Designing a nanobody against an A-kinase anchor protein 6-like target

The surface this nanobody covers is helical and rich in lysine and arginine, whose long hydrocarbon stems end in positive charges. It belongs to an A-kinase anchor protein 6-like sequence from Neognathae birds, possibly a single domain of the protein. Every structure and outcome here is a computed prediction, and no binding has been measured.

The target: EFVSKLDELIHWLNEAMETTENWTPPKAETDSLKLYLETHLSFKLNVDSHCALKEAVVEEGRQLLELIVSQKSGLKDMLQMIASQWKELQRQIKRQHSWILRALDIIKAEILATDVSAEDEEGTGSPK

The starting nanobody: EVQLVESGGGLVQAGGSLRLSCVASGITLSEDDMAWYRQPPGNERDWVATILDDETEYADSVKGRFTVSRDNAKNTLYLQMNSLEPEDTATYYCWDYDTRIWGQGTLVTVSS

Here is the predicted structure of the unmutated complex.
């Protein structure tokens, strides 16, 4: 049912957006960054898993708006809000990914500066 | 089909400047999030910079010297590289977050 899907999506989307509000850049320390990355990937997979639900709600909502005689401004506003929040959620995930890349860059520079043995050549066995 | 083509590489003396271009086809750059990477000879591909809508992030080794920008009319991503150092010698690639497509790369060589 459309209403059930809509409620599920909005509830999940609100929780996802709240989660991103607490995000801060990771420490450039190997063990901390590994955990941060695992959390990042888990969250990204969860968001990706809701893409079908979001697309279904948006398409079914659009079809419902076409069937009604008068405009339901509430539904229209809600669908616009969903689209906006979904886009912002994707932006926050990419931003977190960029923070991880910067932290990795710092770690690589620190490893090179300490002259830690690189018997397997620099770059072999990348920490990614 | 999506294609990214880098250009603008070449040989430059330390302290010099170059501007790299990444021309996209099959996507509209103004709506996509992009990154620059580089691969020094014999090494792994390293992250250089990311552009997300109105935000940019840079690797510490290039911050203040490199600037990412785009020209929506030409569907082109730019990397302005100033105060180049021999350590900047690498093949430079652009990368699209959504399609995960790499360009073919453009070689930058910085002589001391």
């Amino acid at each position: 049912e459309f209403v059930s899907k809509l409620d599920e999506l909005i509830h999940w989307l609100n929780e996802a957006m709240e989660t991103t509000e607490n995000w801060t850049p990771p420490k450039a320390e190997t063990d901390s960054l590994k955990l941060y990355l695992e959390t990042h990937l888990s969250f990204k997979l969860n968001v990706d898993s809701h893409c079908a639900l979001k697309e279904a709600v948006v398409e079914e909502g659009r079809q419902l708006l076409e069937l009604i005689v008068s405009q339901k401004s509430g539904l229209k506003d809600m669908l616009q809000m969903i689209a906006s929040q979904w886009k912002e959620l994707q932006r926050q995930i990419k931003r977190q990914h960029s923070w991880i890349l910067r932290a990795l860059d710092i770690i690589k520079a620190e490893i090179l500066a300490t002259d830690v043995s690189a018997e397997d050549e620099e770059g072999t066995g990348s920490p990614k | 089909e999506v294609q990214l083509v880098e250009s603008g590489g070449g040989l430059v003396q330390a302290g010099g400047s170059l501007r790299l271009s990444c021309v996209a086809s099959g996507i509209t750059l103004s709506e996509d999030d992009m990154a620059w990477y580089r691969q020094p000879p014999g090494n792994e591909r390293d992250w250089v910079a990311t552009i997300l809508d109105d935000e940019t992030e840079y690797a510490d080794s290039v911050k203040g010297r490199f600037t990412v920008s785009r020209d929506n009319a030409k569907n082109t991503l730019y990397l302005q590289m100033n105060s180049l150092e021999p350590e900047d010698t690498a093949t430079y690639y652009c990368w699209d977050y959504d399609t995960r497509i790499w360009g073919q790369g453009t070689l930058v060589t910085v002589s001391s």

Residues are numbered sequentially along each chain, not by an antibody scheme, and CDR1, CDR2 and CDR3 are the binder's variable loops. Each mutant is built from the best design so far, the working design, and compared with it.

1. What does Glu55Gly do in CDR2? It is predicted to impair binding. The binder's Glu55 forms salt bridges with target Arg91 and Arg95, whereas glycine has no side chain to offer them. The mutant cannot be placed reliably on the target, plausibly because that charge pairing is gone.

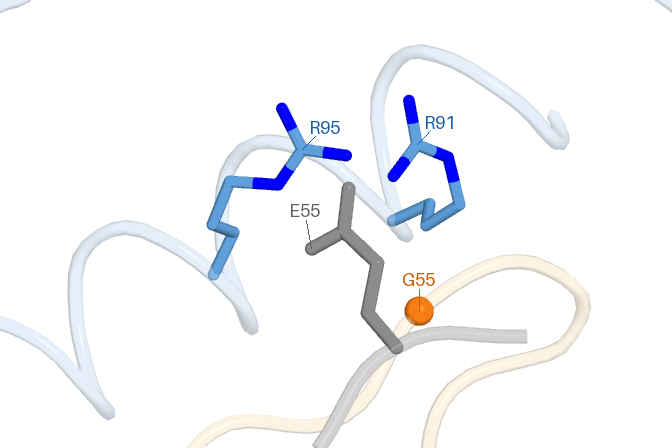
Glu55Gly beside target Arg91 and Arg95, with the old side chain in gray, the new in orange and target residues in blue. Throughout, dashed lines are the polar contacts of just the one model drawn; only those that persist from model to model count as bonds in the text.

2. How does Leu52Pro, also in CDR2, fare? Predicted binding is reduced. Leu52 rests against target Lys94 and Arg95, whose stems suit a nonpolar neighbor. Proline has less reach and constrains the backbone, either of which might explain why no clear binding arrangement emerges.

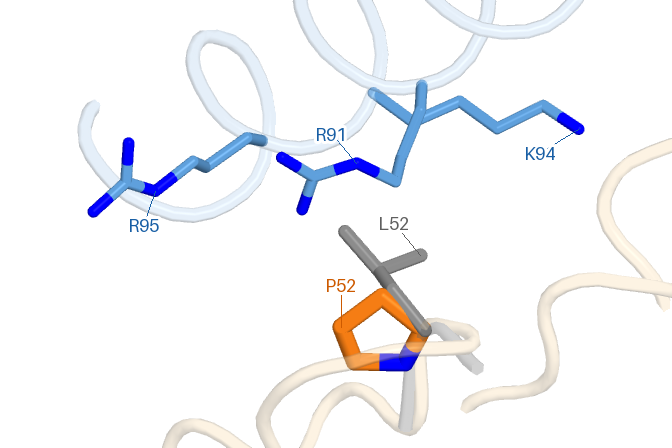
Leu52Pro overlaid on the earlier pose, near target Arg91, Lys94 and Arg95.

3. And Leu52Asn? The change is computed to be unfavorable, with an uncertain position on the target. Asparagine is close to leucine in size, but its polar amide is probably a poorer partner for the stems of target Lys94 and Arg95.

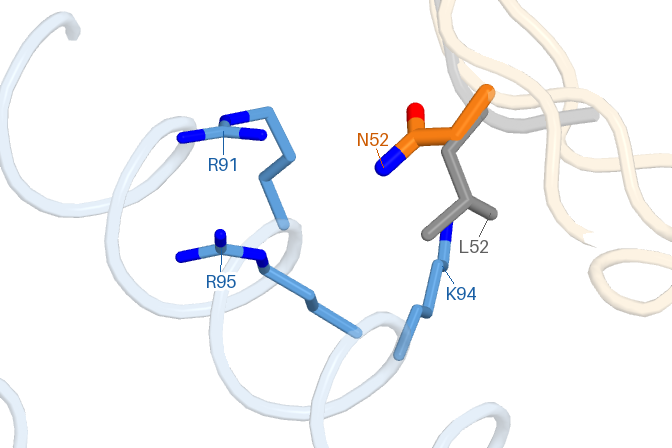
Leu52Asn superimposed on the earlier pose, with target Arg91, Lys94 and Arg95.

4. What about Leu52Met? The predicted effect is negative, and the docking is unreliable. Methionine is nonpolar too, but unbranched and more flexible. The fit against target Lys94 and Arg95 seems to depend on leucine's shape as well as its greasiness.

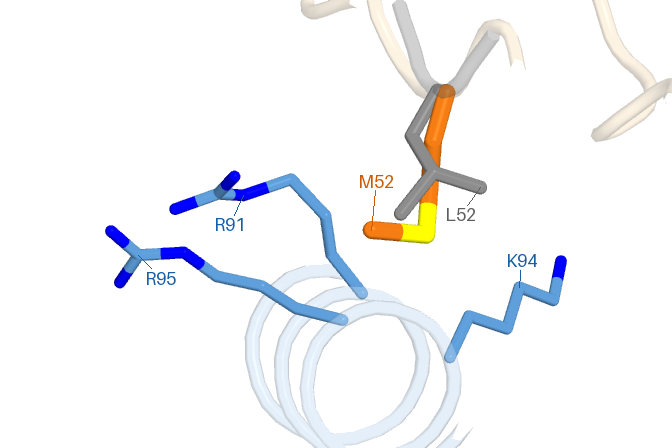
Leu52Met set into the earlier pose, beside target Arg91, Lys94 and Arg95.

5. What comes of Asp53Leu + Ala59Leu in CDR2? The pair is predicted to impair binding. Asp53 only grazes target Arg91, and Ala59 only grazes target Asp105, so these contacts say little about why the mutant lacks a dependable pose. Either change could be responsible.

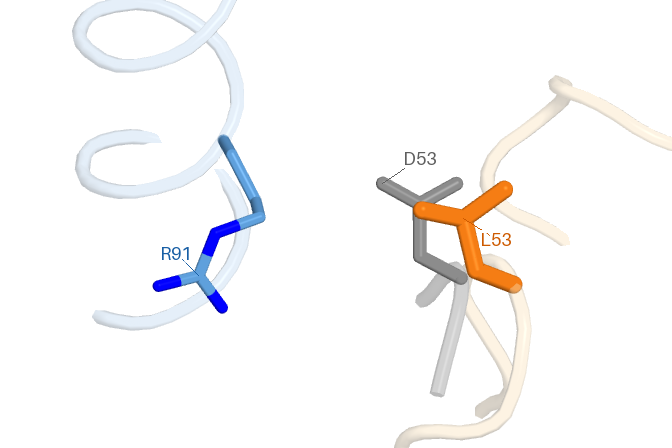
Asp53Leu overlaid on the earlier pose, near target Arg91.

6. How does Ala59Phe + Tyr97Ala, spanning CDR2 and CDR3, compare? Predicted binding is reduced, and no convincing complex forms. The binder's Tyr97 lies against target Lys94 and His97 and hydrogen-bonds to the histidine. Losing that ring is a plausible cost, though the bulk added near target Asp105 could also matter.

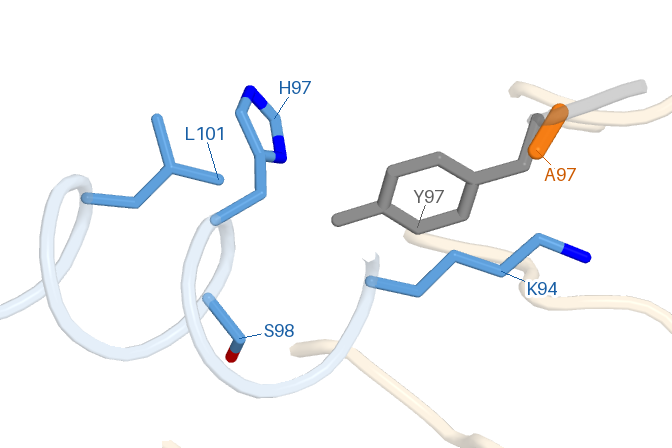
Tyr97Ala placed on the earlier pose, with target Lys94, His97, Ser98 and Leu101.

7. What happens with Glu55Val? It is computed to be unfavorable, leaving the binder's placement in doubt. Valine has more bulk than glycine but is equally unable to form salt bridges with target Arg91 and Arg95. Together, these mutants suggest that the negative charge matters here.

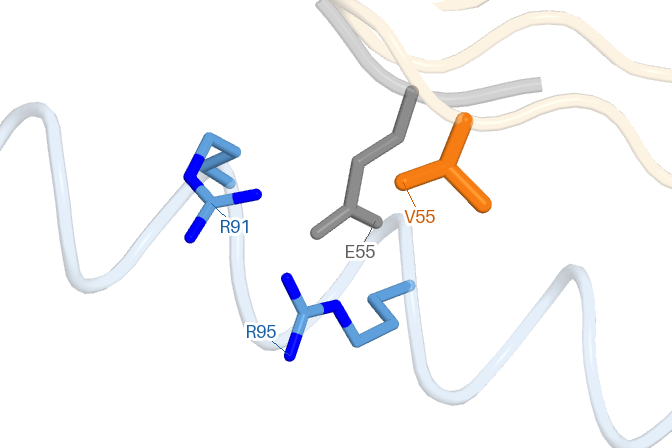
Glu55Val next to target Arg91 and Arg95.

8. Does Asp53Asn make a difference? It is predicted to impair binding, and no trustworthy pose is found. Asp53 has only a glancing contact with target Arg91, which hardly explains the result. Asparagine keeps the size but drops the charge, so longer-range attraction to the positive surface may be involved.

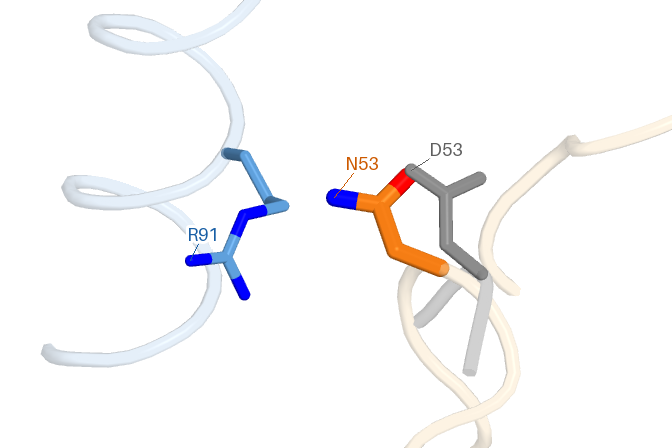
Asp53Asn superimposed on the earlier pose, near target Arg91.

9. What does Thr50Tyr + Leu52Met do in CDR2? The predicted effect is negative, with no settled position on the target. Thr50 sits against target Ser98, where a large ring may not fit. But Leu52Met is unfavorable by itself, so the tyrosine cannot be judged separately.

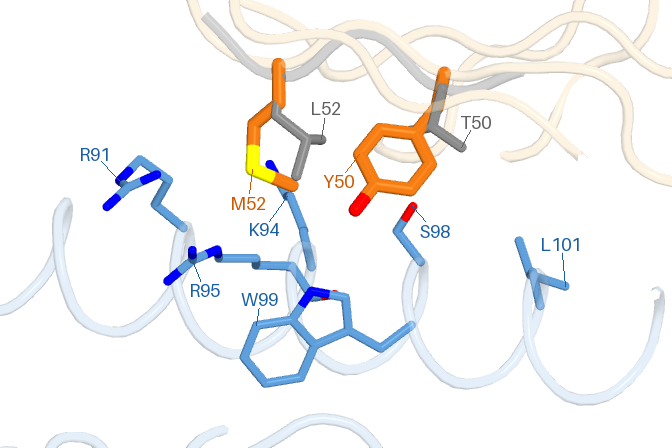
Thr50Tyr + Leu52Met overlaid on the earlier pose, with target residues including Lys94, Arg95 and Ser98.

10. What about Tyr58Glu in CDR2? Predicted binding is reduced, and the mutant's docking is uncertain. Tyr58 merely brushes target Arg102, so the contacts offer no clear explanation. Adding an acid near a positive surface is evidently not enough.

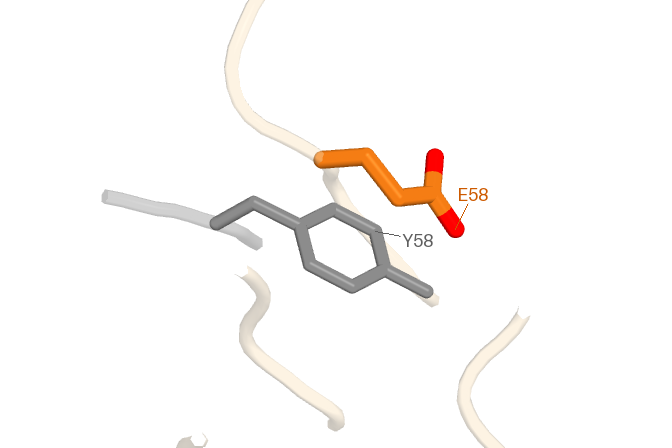
Tyr58Glu, with no target residue close enough to be drawn.

11. How does Asp33Thr + Glu57Gln, in CDR1 and CDR2, fare? It is predicted to improve binding greatly and becomes the working design. Thr33 stays against target Lys94 without aspartate's salt bridge, while Gln57 gives up a salt bridge to target Arg102 and meets target Ser98. Elsewhere, the binder's Leu52 gains contact with Arg91, and its Tyr97 loses the hydrogen bond to His97. Neutral side chains may let the surfaces seat better, but neither change can be credited alone.

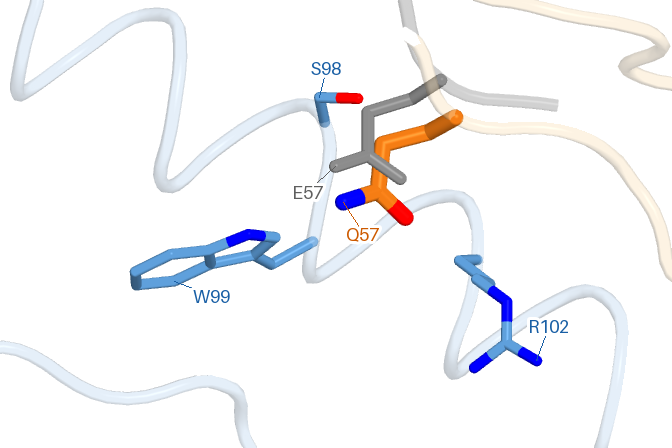
Glu57Gln among target Ser98, Trp99 and Arg102.

12. What does Leu52Tyr do to this design? It is computed to be strongly unfavorable. Leu52 now nestles against target Arg91, Lys94 and Arg95, while the tyrosine mutant yields no credible pose. The ring is probably the wrong size and shape for a spot where smaller and more flexible replacements also fare poorly.

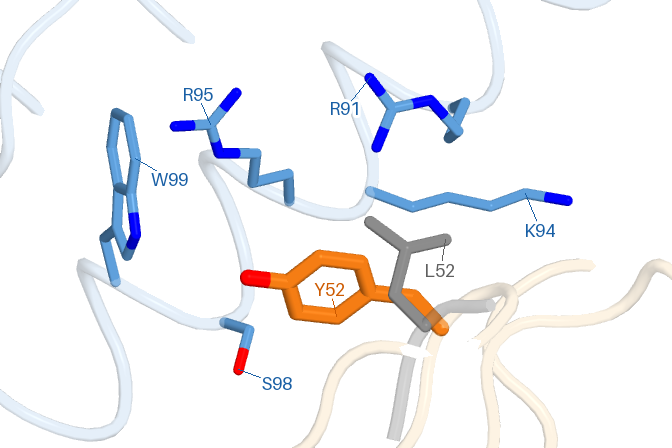
Leu52Tyr beside target Arg91, Lys94, Arg95, Ser98 and Trp99.

13. What follows from Thr50Val? Predicted binding is sharply reduced, and the complex becomes uncertain. Valine nearly matches threonine in shape but has a methyl in place of the hydroxyl. That suggests a polar group matters next to target Ser98, although the working design shows no hydrogen bond there.

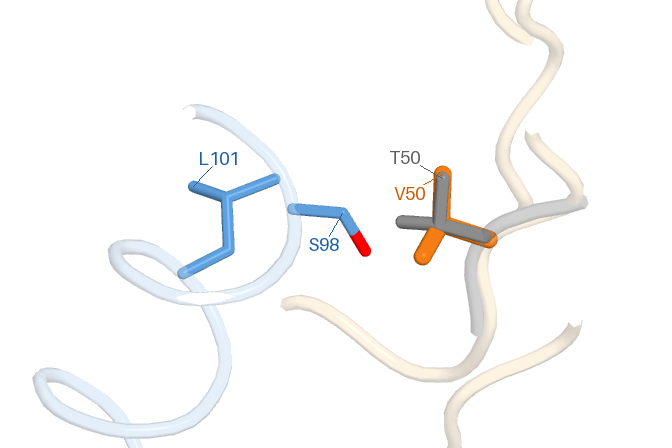
Thr50Val set into the earlier pose, near target Ser98 and Leu101.

14. And Thr33Asn? The predicted effect is strongly negative, with no reliable placement of the binder. Thr33 leans on target Lys94, and asparagine's polar amide may sit poorly against that side chain's stem. It also lacks the charge with which the original aspartate paired with the lysine.

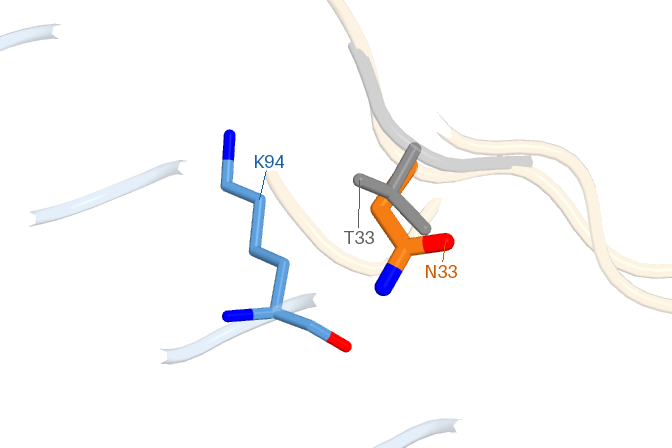
Thr33Asn overlaid on the earlier pose, beside target Lys94.

15. How does Tyr97Phe compare? It is predicted to improve binding and is carried forward. The ring keeps its contacts with target Lys94 and His97, and the binder's Thr50 gains a hydrogen bond to target Ser98. Tyrosine's own hydrogen bond is already absent from the working design, so removing the hydroxyl may spare a polar group with little to do.

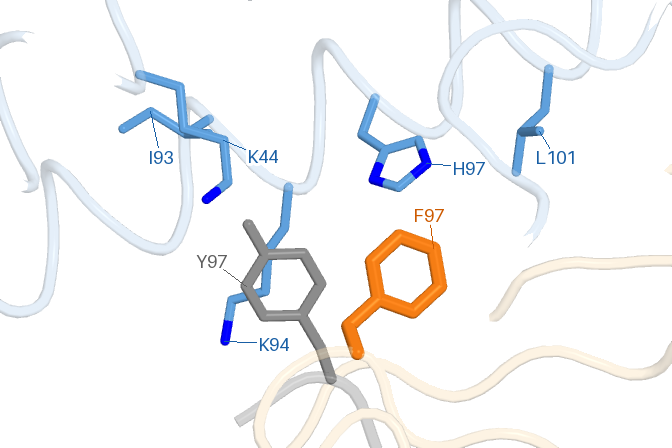
Tyr97Phe among target Lys44, Ile93, Lys94, His97 and Leu101.

16. What comes of Thr50Gln + Asp98Glu, in CDR2 and CDR3? The pair is computed to be highly unfavorable and gives no clear docking. The binder's Thr50 hydrogen-bonds to target Ser98, and its Asp98 forms a salt bridge with target Lys94. The replacements are still polar and acidic, respectively, but longer, so either may overshoot its partner.

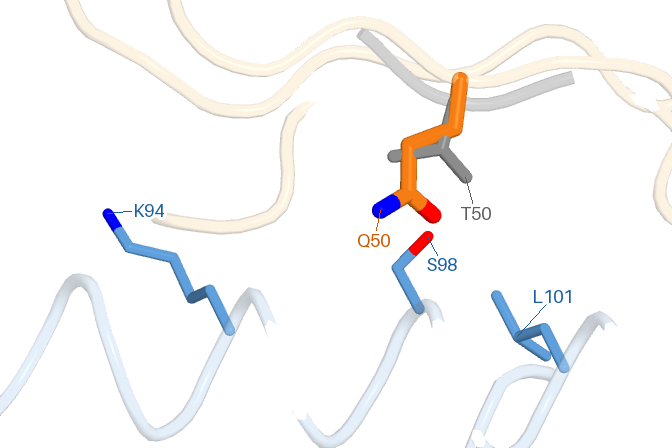
Thr50Gln superimposed on the earlier pose, with target Lys94, Ser98 and Leu101.

17. What does Thr33Ser + Trp95Asp, in CDR1 and CDR3, do? Predicted binding is essentially unchanged, so the working design stays. Ser33 still meets target Lys94, while Asp95 has no lasting target contact in place of tryptophan's light touch on His97. The binder's Asp32 gains a salt bridge to Lys94 and its Phe97 reaches Lys44, but Thr50 loses its hydrogen bond to Ser98. These shifts may offset each other.

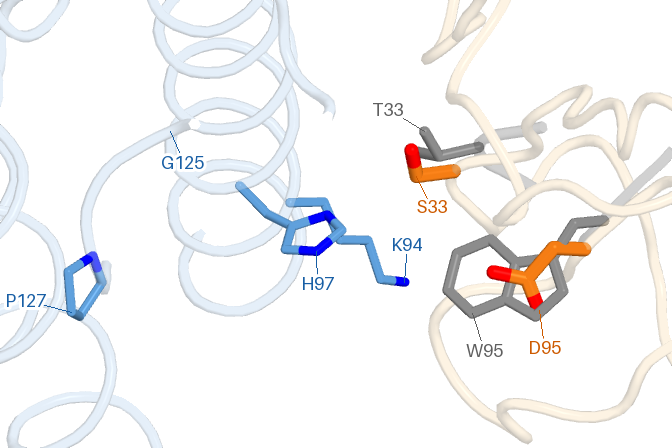
Thr33Ser + Trp95Asp, with target residues including Lys94 and His97.

18. What about Leu52Asp + Arg100Asp, in CDR2 and CDR3? It is predicted to impair binding severely, leaving no dependable pose. The binder's Arg100 lies near the like charge of target Lys44, so an acid there could ease repulsion. But the mutant also loses leucine's fit against target Arg91, Lys94 and Arg95. Earlier changes to Leu52 make that the likelier cause, though the effects are not separated.

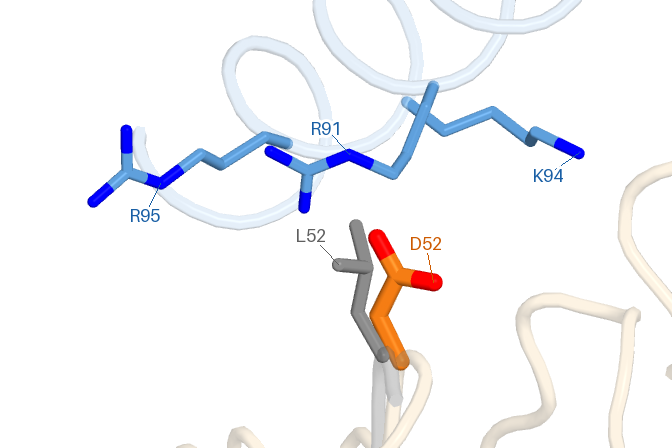
Leu52Asp placed on the earlier pose, near target Arg91, Lys94 and Arg95.

19. How does Thr33Leu fare? Predicted binding is improved, and the change is kept. Leu33 retains the contact with target Lys94 and extends to His97 and Ser98. Nearby, the binder's Glu31 gains a salt bridge with target Lys87 and a backbone hydrogen bond to Lys94. Leucine probably fills this space more fully than threonine or serine, without burying a polar end as aspartate or asparagine might.

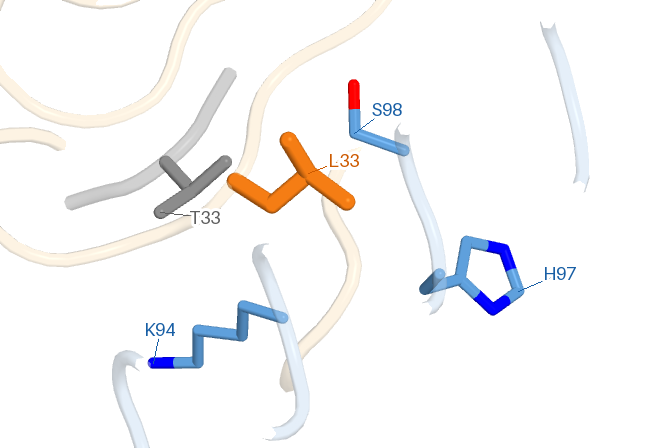
Thr33Leu beside target Lys94, His97 and Ser98.

The best design overall carries Asp33Leu + Glu57Gln + Tyr97Phe relative to the start. Its predicted binding is greatly improved, and its interface is modelled with confidence.

The final nanobody: EVQLVESGGGLVQAGGSLRLSCVASGITLSEDLMAWYRQPPGNERDWVATILDDETQYADSVKGRFTVSRDNAKNTLYLQMNSLEPEDTATYYCWDFDTRIWGQGTLVTVSS

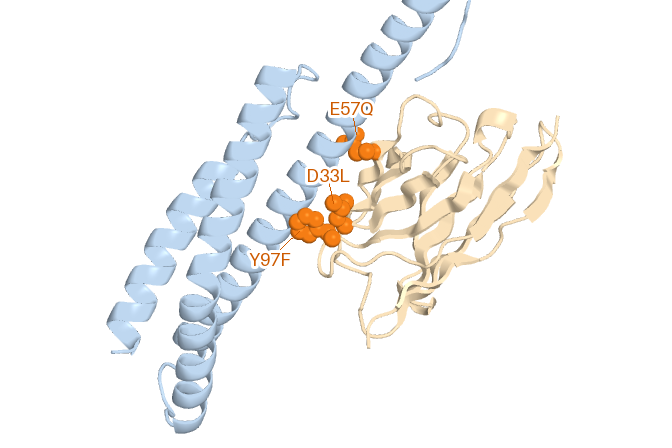
The final complex, with the target in pale blue, the binder in pale orange and the side chains that differ from the start as orange spheres.

What does this target want from a binder? The predictions favor well-fitted nonpolar side chains around target Lys94: leucine at binder position 33, leucine at 52 against Arg91 and Arg95 as well, and phenylalanine at 97, which also meets target Lys44, Ile93 and His97. At position 50 they favor threonine, small and able to hydrogen-bond to target Ser98. Gln57, which ends up against target Arg102, belongs to the favored set but is never tested alone.

Acids surround this center. The predictions favor keeping the binder's Glu55, paired with Arg91 and Arg95, along with Asp53 nearby. In the final model, Glu31 pairs with target Lys87, Asp32 and Asp98 with Lys94, Asp46 with Lys108 and Asp60 with Arg102, while the framework's Trp47 covers target Leu101, Arg102 and Asp105. Most of these are not probed directly.

The predictions argue against replacing the binder's Leu52 or Thr50, even with similar residues, against removing the charge at 53 or 55, and against asparagine at 33 or glutamate at 58. They also discourage adding acids simply because the target is positive: the largest predicted gain comes from a mutant that trades salt bridges for neutral contacts.